Researcher: What is the target, and what are we starting from?

Modeller: The target is a surface-adhesin E family protein from Burkholderia ubonensis; the sequence may be only one domain of it. The binder is an antibody Fv, a heavy-chain and a light-chain variable domain. Residues are numbered sequentially along each chain.

Target sequence: MRTTIFLVGAGLALLATAASASNWTPIGRTQSGLLEYETATTKYRGSNVVVWYRVTYDQPQSAPIGKYDREVVRVDIDCANDTAVFLAETFLLRGEAIFSPGVQTPAGQIGPDSLIHYVEQAACKSQ

Starting binder: VH: EVKLLESGPGLVQPSQTLSLTCTVSGFSYTLYEASWVRQPPGKGLEWIAAINHFGLLYYNSALKSRLSINRDTSKSQVFLKMNSLQTEDTAIYFCTREEGYTGVSYWGPGTMVTVSS VL: DIQMTQSPPSLSASLGDKVTITCQASQDIGTKLAWYQQKPGKAPRQLIRYASTLQLGTPSRFSGSGSGRDFSFSISNVASEDIASYYCLQFKSLSTFGAGTKLEIK

Backbone model:
């Protein structure tokens, strides 16, 4: 079974947050949750875009790090070469961060059946 | 216990495409990166490709033009394809997994691939 | 591309000896280096990660040290079960094995 994502229509209004307001825009649903990316603070530099995305799980997930219901990820996407560098990953439970590994991957090719592929399509098309 | 098992064709002819499958069994919370490592008979280890838990693909630069790595997470499987096989591609091919960010941690028993006419 | 130069390519030791294997990286890799043992006909096994951290089940007579570009791996009190090939692996950027060291007794 492949990871399947369904396009979601325009999302409901996001709650206002910090002084730098965030805007989480739905990309689609997976079998286990909702995939969204942040559009208010997204930065474009040439063919690159640095973007936050998140998955909110319908059911809490269990791992050695603990239980979590949301994963928030920061990624630098090269829209011209279809590559990415992952910069940060945070696991949350009910809005509280439970684990934030220091992640900086080498630049890697974006695979066609990955969540990052759909984030790339959404973020790169907005340019 | 985490166990990895490779399956492949055994004997293939030059110019053909190699297709390998790795199946993970057992339970693990911390498998981050899947990779393939090969070893020609009597020679050393060569890392060839990886797919990490974000779905990023990495390839040995000398082999990149001939390689494709994919996965099917619903079946706990990782796949390797290598085009345009040559006799020097004869090797034992190991499926491997990285626990966290610690280097290759788990190894399958390997599958022998012989490229011969 | 990070290259790993492993020395020596082979070692001959008597039981009870201390042996040392080295790896040099072409660039600074911090401590992102691991050591592997491969017995004949078997898959490799990770003995050490992060240059010096022994993995569960690794006898204490094995040790590793180093950071940056220069790394050492030692076996004190060599035993017959240590007959194997040994490899370093950098995992900072992609992964690169050293060429390996065959350890023989006598």
């Amino acid at each position: 079974m492949r990871t399947t994502i369904f396009l979601v229509g325009a999302g409901l209004a996001l709650l206002a947050t910090a002084a730098s307001a965030s805007n989480w825009t739905p990309i689609g649903r997976t079998q286990s949750g909702l995939l969204e990316y942040e559009t208010a603070t997204t930065k474009y530099r040439g063919s690159n875009v640095v973007v936050w995305y998140r998955v909110t799980y319908d059911q809490p997930q269990s791992a050695p790090i603990g239980k979590y219901d949301r994963e928030v990820v920061r990624v630098d996407i090269d829209c011209a070469n279809d590559t990415a560098v992952f910069l940060a990953e945070t696991f949350l439970l009910r809005g509280e961060a439970i684990f934030s590994p220091g992640v900086q991957t080498p630049a890697g090719q974006i695979g066609p059946d990955s969540l990052i592929h759909y984030v790339e399509q959404a973020a790169c098309k907005s340019q | 216990e985490v166990k990895l098992l490779e399956s492949g064709p055994g004997l293939v002819q030059p110019s053909q495409t190699l297709s390998l499958t790795c199946t993970v069994s057992g339970f693990s919370y911390t498998l981050y990166e899947a990779s393939w490592v090969r070893q020609p008979p009597g020679k050393g280890l060569e890392w060839i490709a990886a797919i990490n838990h974000f779905g990023l693909l990495y390839y040995n630069s000398a082999l990149k033009s001939r390689l494709s790595i994919n996965r099917d997470t619903s079946k706990s499987q990782v796949f390797l394809k290598m085009n345009s096989l040559q006799t020097e591609d004869t090797a034992i091919y190991f499926c491997t997994r990285e626990e966290g960010y610690t280097g290759v941690s788990y190894w399958g028993p390997g599958t022998m691939v012989t490229v011969s006419s | 591309d990070i290259q790993m130069t492993q020395s020596p390519p082979s070692l001959s030791a008597s039981l009870g000896d201390k042996v040392t294997i080295t790896c040099q990286a072409s660039q600074d890799i911090g401590t992102k280096l691991a050591w592997y043992q491969q017995k004949p006909g078997k898959a490799p096994r990770q003995l050490i990660r992060y240059a010096s951290t022994l993995q569960l089940g690794t006898p204490s007579r094995f040790s590793g040290s180093g950071s940056g570009r220069d790394f050492s791996f030692s076996i004190s009190n060599v035993a017959s079960e240590d007959i194997a090939s040994y490899y370093c692996l950098q995992f900072k950027s992609l992964s690169t094995f050293g060429a390996g060291t065959k350890l023989e007794i006598k």

Researcher: Which part of the target does the binder face, and how firm is the evidence?

Modeller: It faces a largely hydrophobic surface. Target strands supply F86, F91, V103 and I110, with E89 among them. Target loops add M1, R2, A63, P64 and P106. The structures are modelled, and every statement about better or worse binding is a prediction with no measured affinity behind it.

Researcher: Take heavy-chain Y29I+F54M first. What do the old residues touch?

Modeller: Y29, in CDR-H1, rests on target P64. F54, in CDR-H2, lies against target V73, F86, E89, V103 and T105. The double edit is predicted to be deleterious, so the parent sequence stays. I29 has no steady target contact, while M54 reaches E71, V73 and F86 in a shifted pose. Losing two aromatic rings probably costs contact area, but the pair doesn't show which loss matters more.

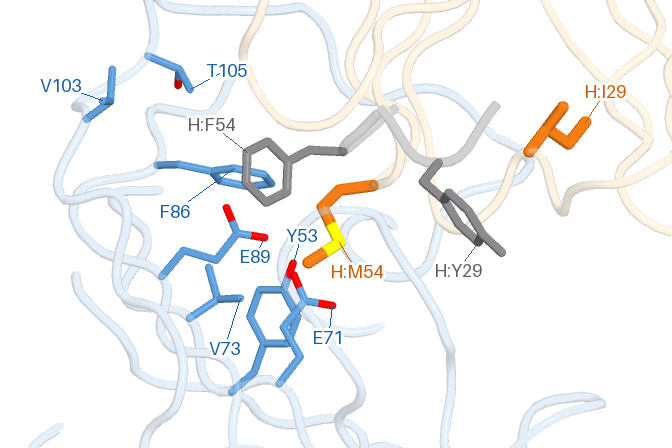
Heavy-chain Y29I+F54M, with old side chains gray, new ones orange and target residues blue, including V73, F86, E89 and V103. In every panel, a dashed line is a polar contact in that particular model; a bond that most other predictions lack is treated as absent in the text.

Researcher: What about heavy-chain Y58F + light-chain K92W?

Modeller: Heavy-chain Y58, in CDR-H2, sits against target P106 and G108, and its side chain hydrogen-bonds to the backbone of P106. Light-chain K92, in CDR-L3, only grazes P106. Computed binding goes down sharply, and the parent sequence is kept. F58 still covers P106 and G108 and adds T105, but the hydrogen bond is gone; W92 merely brushes Q104. The missing hydroxyl is one candidate cause, yet several contacts appear elsewhere, so the contacts don't really explain so large a drop.

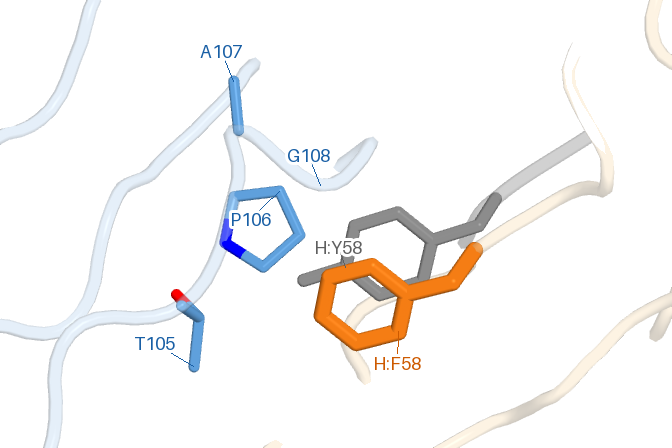
Heavy-chain Y58F beside target T105, P106, A107 and G108.

Researcher: And heavy-chain L57V+Y58M?

Modeller: L57 pairs backbone to backbone with target Q109 and touches G111; Y58 has the P106 and G108 contacts just described. This variant, too, is predicted to be strongly deleterious and is not carried forward. V57 keeps the backbone pairing and lies against Q109, whereas M58 finds no steady partner. The lost contacts at 58 are the likelier problem, though the two edits are not separated.

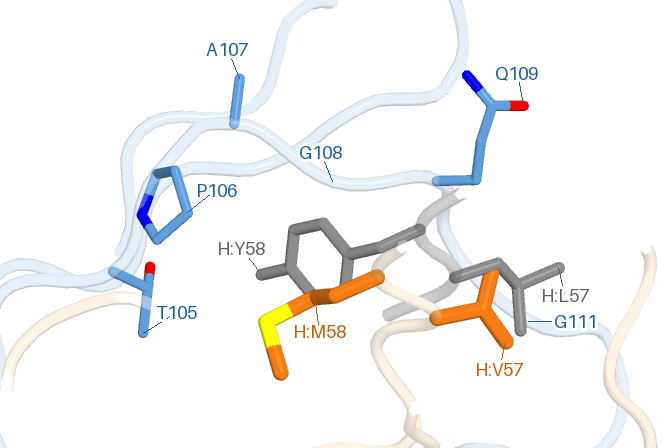
Heavy-chain L57V+Y58M near target P106, G108, Q109 and G111.

Researcher: Position 58 again, now with a charge: heavy-chain Y58D + light-chain L94Q. Light-chain L94 only skims target P106, correct?

Modeller: Correct, and heavy-chain Y58 is still the residue bonded to P106. The prediction is neutral, and the parent sequence stays in place. Neither D58 nor Q94 holds a steady target contact. The pose shifts, and heavy-chain T73 now hydrogen-bonds to target D113 through both side chain and backbone, while heavy-chain D72 comes close to that same acid. The contacts don't settle why this is tolerated, but losing the Y58 hydrogen bond is evidently not always costly in the predictions.

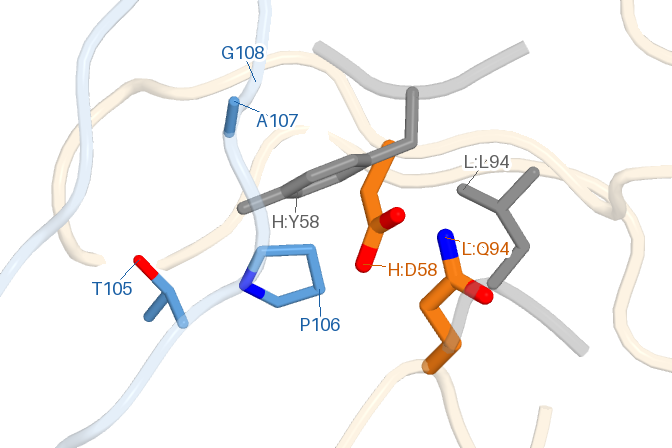
Heavy-chain Y58D + light-chain L94Q, with target T105, P106, A107 and G108 drawn.

Researcher: Next is heavy-chain F27A+F54W. What does F27 do?

Modeller: F27, in CDR-H1, has no steady target contact. F54 is the ring lying against V73, F86, E89, V103 and T105. The variant is predicted to be strongly beneficial and becomes the parent sequence. W54 gives up V73, gains T3 and keeps the other four. The pose also moves, and heavy-chain Y101, in CDR-H3, now touches target I65 and F91 and hydrogen-bonds to E89. That fuller use of Y101 may explain the gain, but the pair doesn't show which edit brings it about.

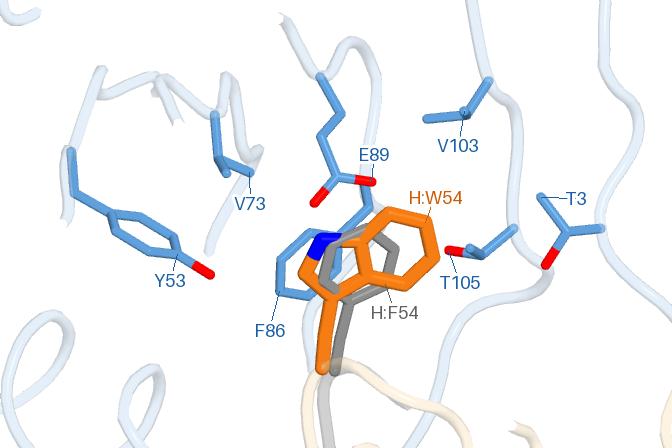
Heavy-chain F54W near target T3, F86, E89, V103 and T105.

Researcher: From that new parent sequence, consider heavy-chain L56R + light-chain Y50N.

Modeller: Heavy-chain L56, in CDR-H2, nestles among target A84, F86, G108 and I110. Light-chain Y50, in CDR-L2, just brushes M1 and T3. Computed binding goes down by a large margin, and the edits are dropped. The model no longer places the binder reliably, so no new contacts can be read. A charged arginine is probably a poor replacement for leucine on this hydrophobic patch, although Y50N changes at the same time.

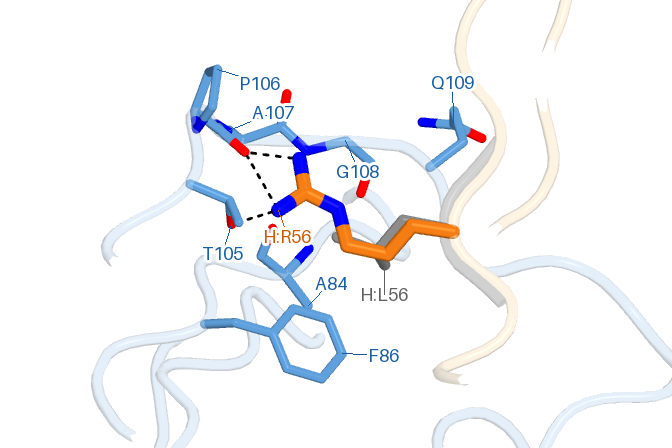
Heavy-chain L56R and target A84, F86, P106, G108 and Q109.

Researcher: How does an acid fare at 54, in heavy-chain W54D + light-chain S95A?

Modeller: W54 covers target T3, F86, E89, V103 and T105, and light-chain S95, in CDR-L3, hydrogen-bonds to R2. The prediction is strongly deleterious; the parent sequence remains. D54 touches only F86 and lies near E71 and E89, both acidic, while A95 has no steady contact. Repulsion between like charges is a plausible reason, with the lost S95 bond a possible contributor.

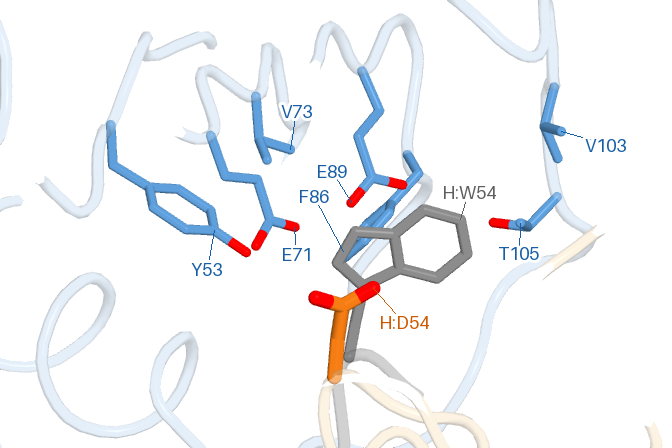
Heavy-chain W54D with target E71, V73, F86, E89 and V103.

Researcher: Now heavy-chain L31V+Y58R. What would be given up?

Modeller: L31, in CDR-H1, touches target F91. In this parent sequence Y58 contacts R2, P106, A107 and G108, and still bonds to the P106 backbone. The variant is predicted to be far worse and goes no further. V31 only grazes P101, R58 only grazes A107 and G108, and the pose shifts, with Y101 losing I65 and W54 losing V103. Reduced contact at both edited positions probably contributes, though Y58D earlier lost its contacts at no clear predicted cost.

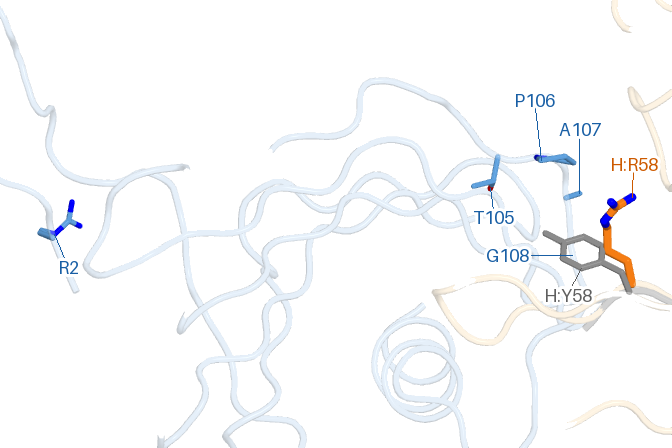
Heavy-chain Y58R near target R2, P106, A107 and G108.

Researcher: What happens with heavy-chain W54F+G103D?

Modeller: W54 has the contacts listed before, and G103, in CDR-H3, has no steady one. Computed binding goes up, by a plain rather than a large step, and this variant becomes the parent sequence. F54 keeps F86, E89, V103 and T105, losing only T3. D103 still touches nothing steadily, while Y101 adds packing against E89. These small changes don't explain the gain, and the edits can't be credited separately.

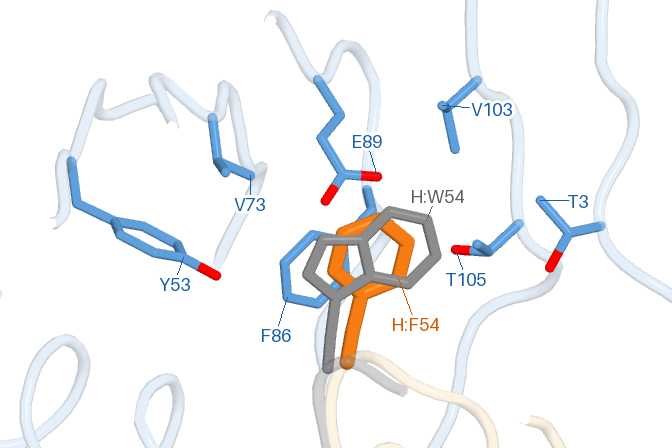
Heavy-chain W54F near target T3, F86, E89, V103 and T105.

Researcher: Try a polar residue there: heavy-chain F54N + light-chain F91Q.

Modeller: Heavy-chain F54 lies against target F86, E89, V103 and T105; light-chain F91, in CDR-L3, covers M1 and R2. The pair is predicted to be deleterious, so the parent sequence holds. N54 hydrogen-bonds to E89 but otherwise keeps only F86, and Q91 has no steady contact. One new polar bond probably doesn't repay the lost aromatic surface, though either position could be responsible.

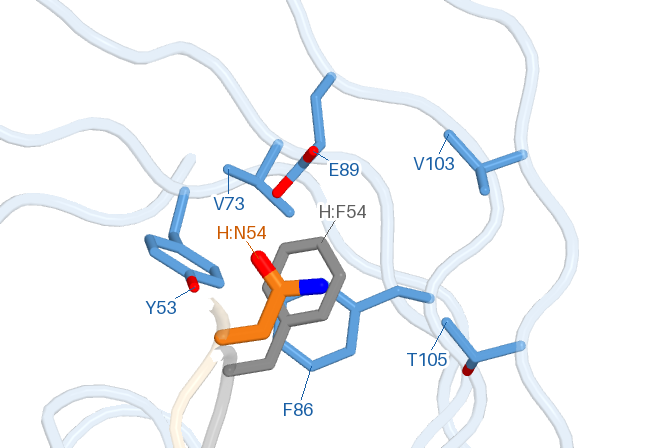
Heavy-chain F54N with target V73, F86, E89, V103 and T105.

Researcher: Does the hydroxyl of heavy-chain Y29 matter? Take heavy-chain Y29F + light-chain K32R.

Modeller: Y29 rests on target A63 and P64. Light-chain K32, in CDR-L1, touches T4 and hydrogen-bonds to it. The outcome is predicted to be neutral, and the parent sequence is retained. F29 keeps both its neighbours and R32 keeps the T4 bond. The likely reason is that the ring, not the hydroxyl, makes the contact at 29.

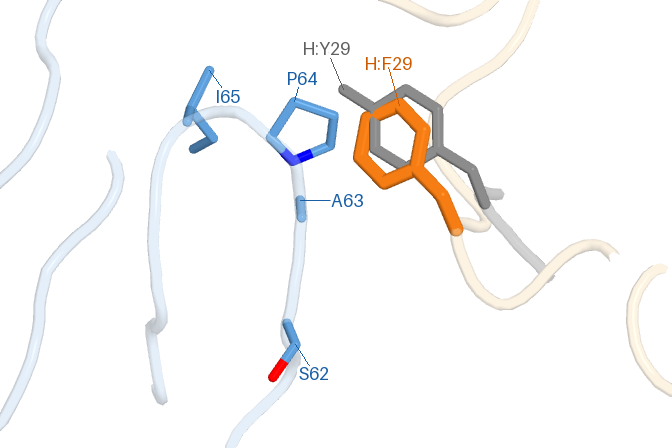
Heavy-chain Y29F beside target S62, A63, P64 and I65.

Researcher: The same heavy-chain edit can be paired differently, as heavy-chain Y29F + light-chain F91Y.

Modeller: The old rings are Y29 on A63 and P64, and light-chain F91 on M1 and R2. Computed binding is essentially unchanged, which leaves the parent sequence where it was. F29 again keeps A63 and P64. Y91 holds M1 but not R2, while the backbone of light-chain S93 now bonds to R2. Both edits preserve an aromatic ring, which probably explains the tolerance.

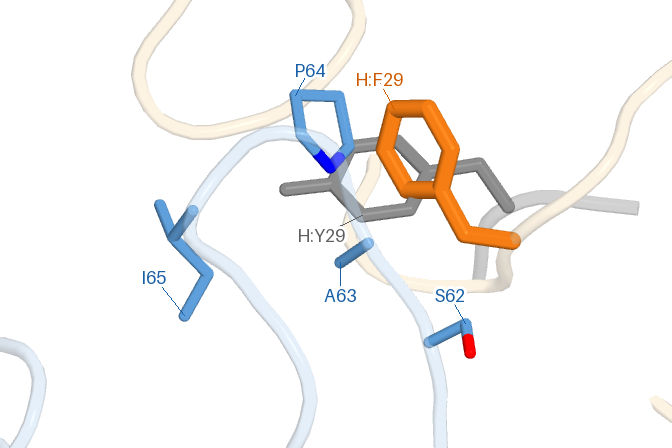
Heavy-chain Y29F near target A63, P64 and I65 in the variant that also carries light-chain F91Y.

Researcher: And if the light-chain ring goes altogether, with light-chain F91V+L94G?

Modeller: F91 touches M1 and R2, and L94 only grazes R2. This one is predicted to be neutral as well, and the parent sequence does not change. V91 still reaches M1 and R2, and the backbone of G94 hydrogen-bonds to R2. Light-chain A34 and Y50 also pick up M1. A smaller hydrophobic side chain seems sufficient here, perhaps helped by those new contacts.

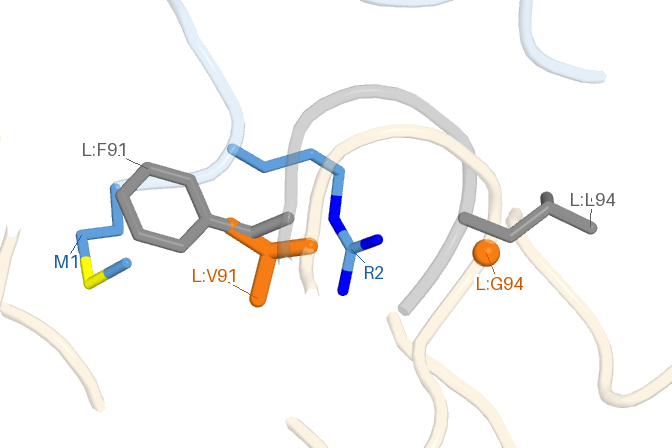
Light-chain F91V+L94G around target M1 and R2.

Researcher: Back to CDR-H2 with heavy-chain A50P+L56Y.

Modeller: A50 barely reaches target R2, while L56 sits among A84, F86, G108 and I110. The variant is predicted to be strongly deleterious and is set aside. No trustworthy placement comes out, so there are no new contacts to interpret. Tyrosine is bulkier than leucine and may not fit the same space, but the proline could equally disturb the loop.

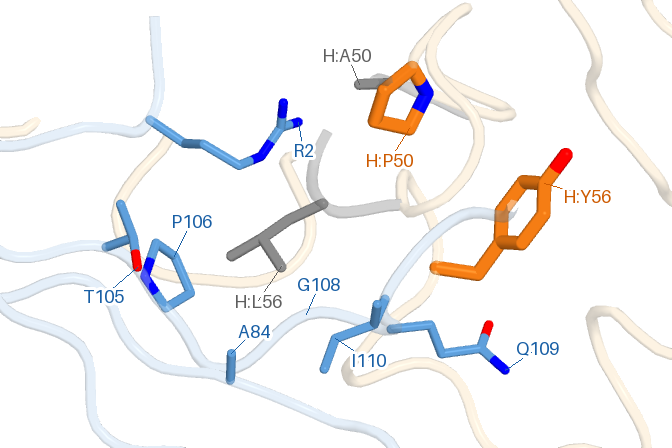
Heavy-chain A50P+L56Y laid onto the earlier design's pose, with target R2, A84, G108, Q109 and I110.

Researcher: What does heavy-chain S35A+Y101K do?

Modeller: S35 only grazes R2. Y101 is far busier, lying against target I5, I65, E89, F91, F99 and P101 and hydrogen-bonding to E89. Computed binding falls heavily, and the parent sequence stands. K101 retains only P101. Elsewhere, heavy-chain E33 loses its salt bridge with R2, and E98 loses its bond to the M1 backbone. Lysine has no aromatic ring to cover this mostly hydrophobic patch, a likely reason for the drop.

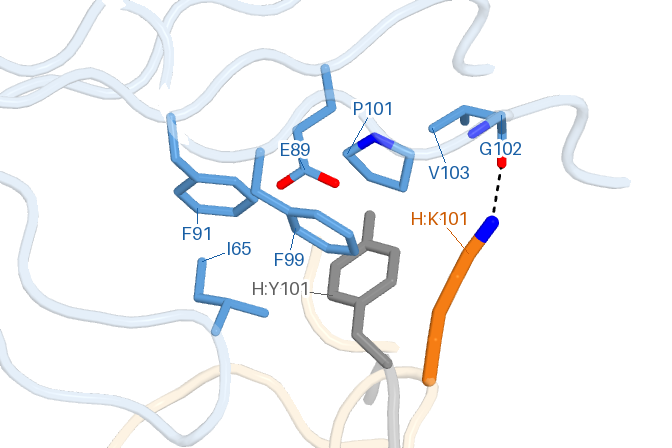
Heavy-chain Y101K near target I65, E89, F91, F99 and P101.

Researcher: Now heavy-chain Y29H+Y58N.

Modeller: Y29 rests on A63 and P64; Y58 contacts R2, P106, A107 and G108 and bonds to the P106 backbone. The pair is predicted to be deleterious, and the parent sequence is kept. H29 still touches A63 and P64 and adds S62, but N58 has no steady contact. The E33 salt bridge and the E98 bond disappear too. Smaller, non-aromatic N58 is the likelier weak point, though the edits remain unseparated.

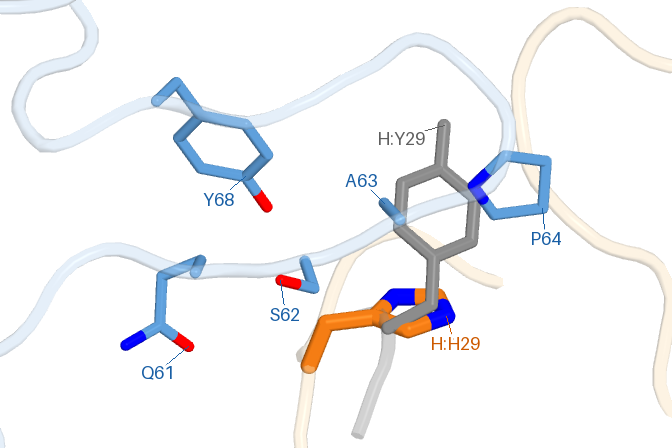
Heavy-chain Y29H with the old binder laid onto the new pose, near target S62, A63, P64 and Y68.

Researcher: And heavy-chain F54Y+L56P?

Modeller: F54 covers F86, E89, V103 and T105, and L56 covers A84, F86, G108 and I110. The prediction is again deleterious, so the edits are not adopted. Y54 holds F86, E89 and T105, regains V73 and hydrogen-bonds to E89, but loses V103. P56 keeps only F86 and G108, and the backbone pairing between heavy-chain G55 and target G111 is lost. With Y54 still well engaged, the proline is the more likely culprit, though that isn't isolated.

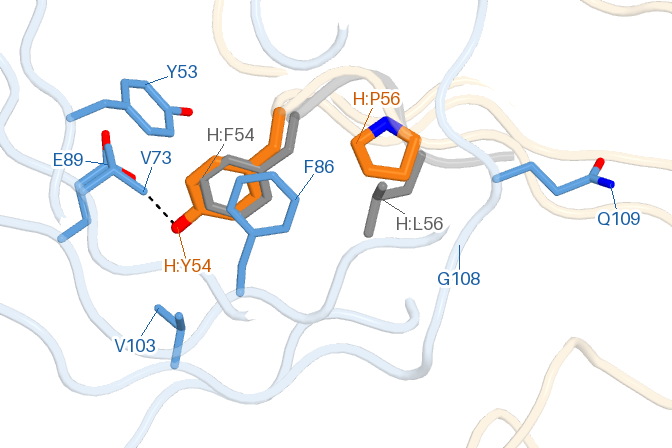
Heavy-chain F54Y+L56P with target V73, F86, E89, V103 and G108.

Researcher: Which sequence is best overall, then?

Modeller: The one from heavy-chain W54F+G103D. It is predicted to be far better than the start. Since position 54 is phenylalanine again, the net changes are heavy-chain F27A and G103D, neither of which touches the target steadily.

Final binder: VH: EVKLLESGPGLVQPSQTLSLTCTVSGASYTLYEASWVRQPPGKGLEWIAAINHFGLLYYNSALKSRLSINRDTSKSQVFLKMNSLQTEDTAIYFCTREEGYTDVSYWGPGTMVTVSS VL: DIQMTQSPPSLSASLGDKVTITCQASQDIGTKLAWYQQKPGKAPRQLIRYASTLQLGTPSRFSGSGSGRDFSFSISNVASEDIASYYCLQFKSLSTFGAGTKLEIK

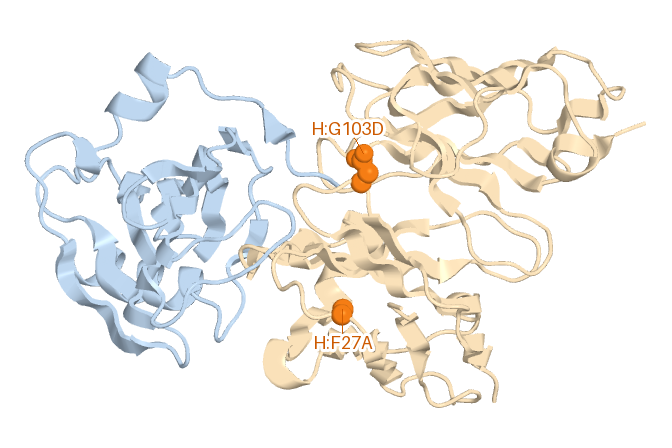
The whole final complex, target pale blue and binder pale orange, with heavy-chain A27 and D103 as orange spheres.

Researcher: What does this target want from a binder?

Modeller: The predictions favor a heavy chain that covers the hydrophobic surface with well-placed rings and one leucine. Position 54 wants a large aromatic against F86, E89, V103 and T105. Phenylalanine and tryptophan both appear in favored designs; aspartate, asparagine and methionine appear only in poorer ones, and tyrosine was tested only beside L56P. An acid there also faces E71 and E89.

Position 56 favors leucine against A84, F86, G108 and I110; arginine, tyrosine and proline all coincide with losses. Position 101 favors tyrosine, which combines broad contact with a bond to E89; lysine does poorly, though S35A came with it. At 29, an aromatic ring on A63 and P64 is enough, with or without its hydroxyl.

Position 58 is less certain. Tyrosine is the safest choice, yet aspartate was neutral in the starting background while phenylalanine, methionine, arginine and asparagine all came with losses. The light chain looks more forgiving: at 91, phenylalanine, tyrosine and valine are all acceptable near M1 and R2.

So keep the rings at 54 and 101 and the leucine at 56, and avoid acids facing E71 and E89. Remember, too, that the largest predicted gain has no isolated cause, and that residues without direct contacts can still accompany a better design.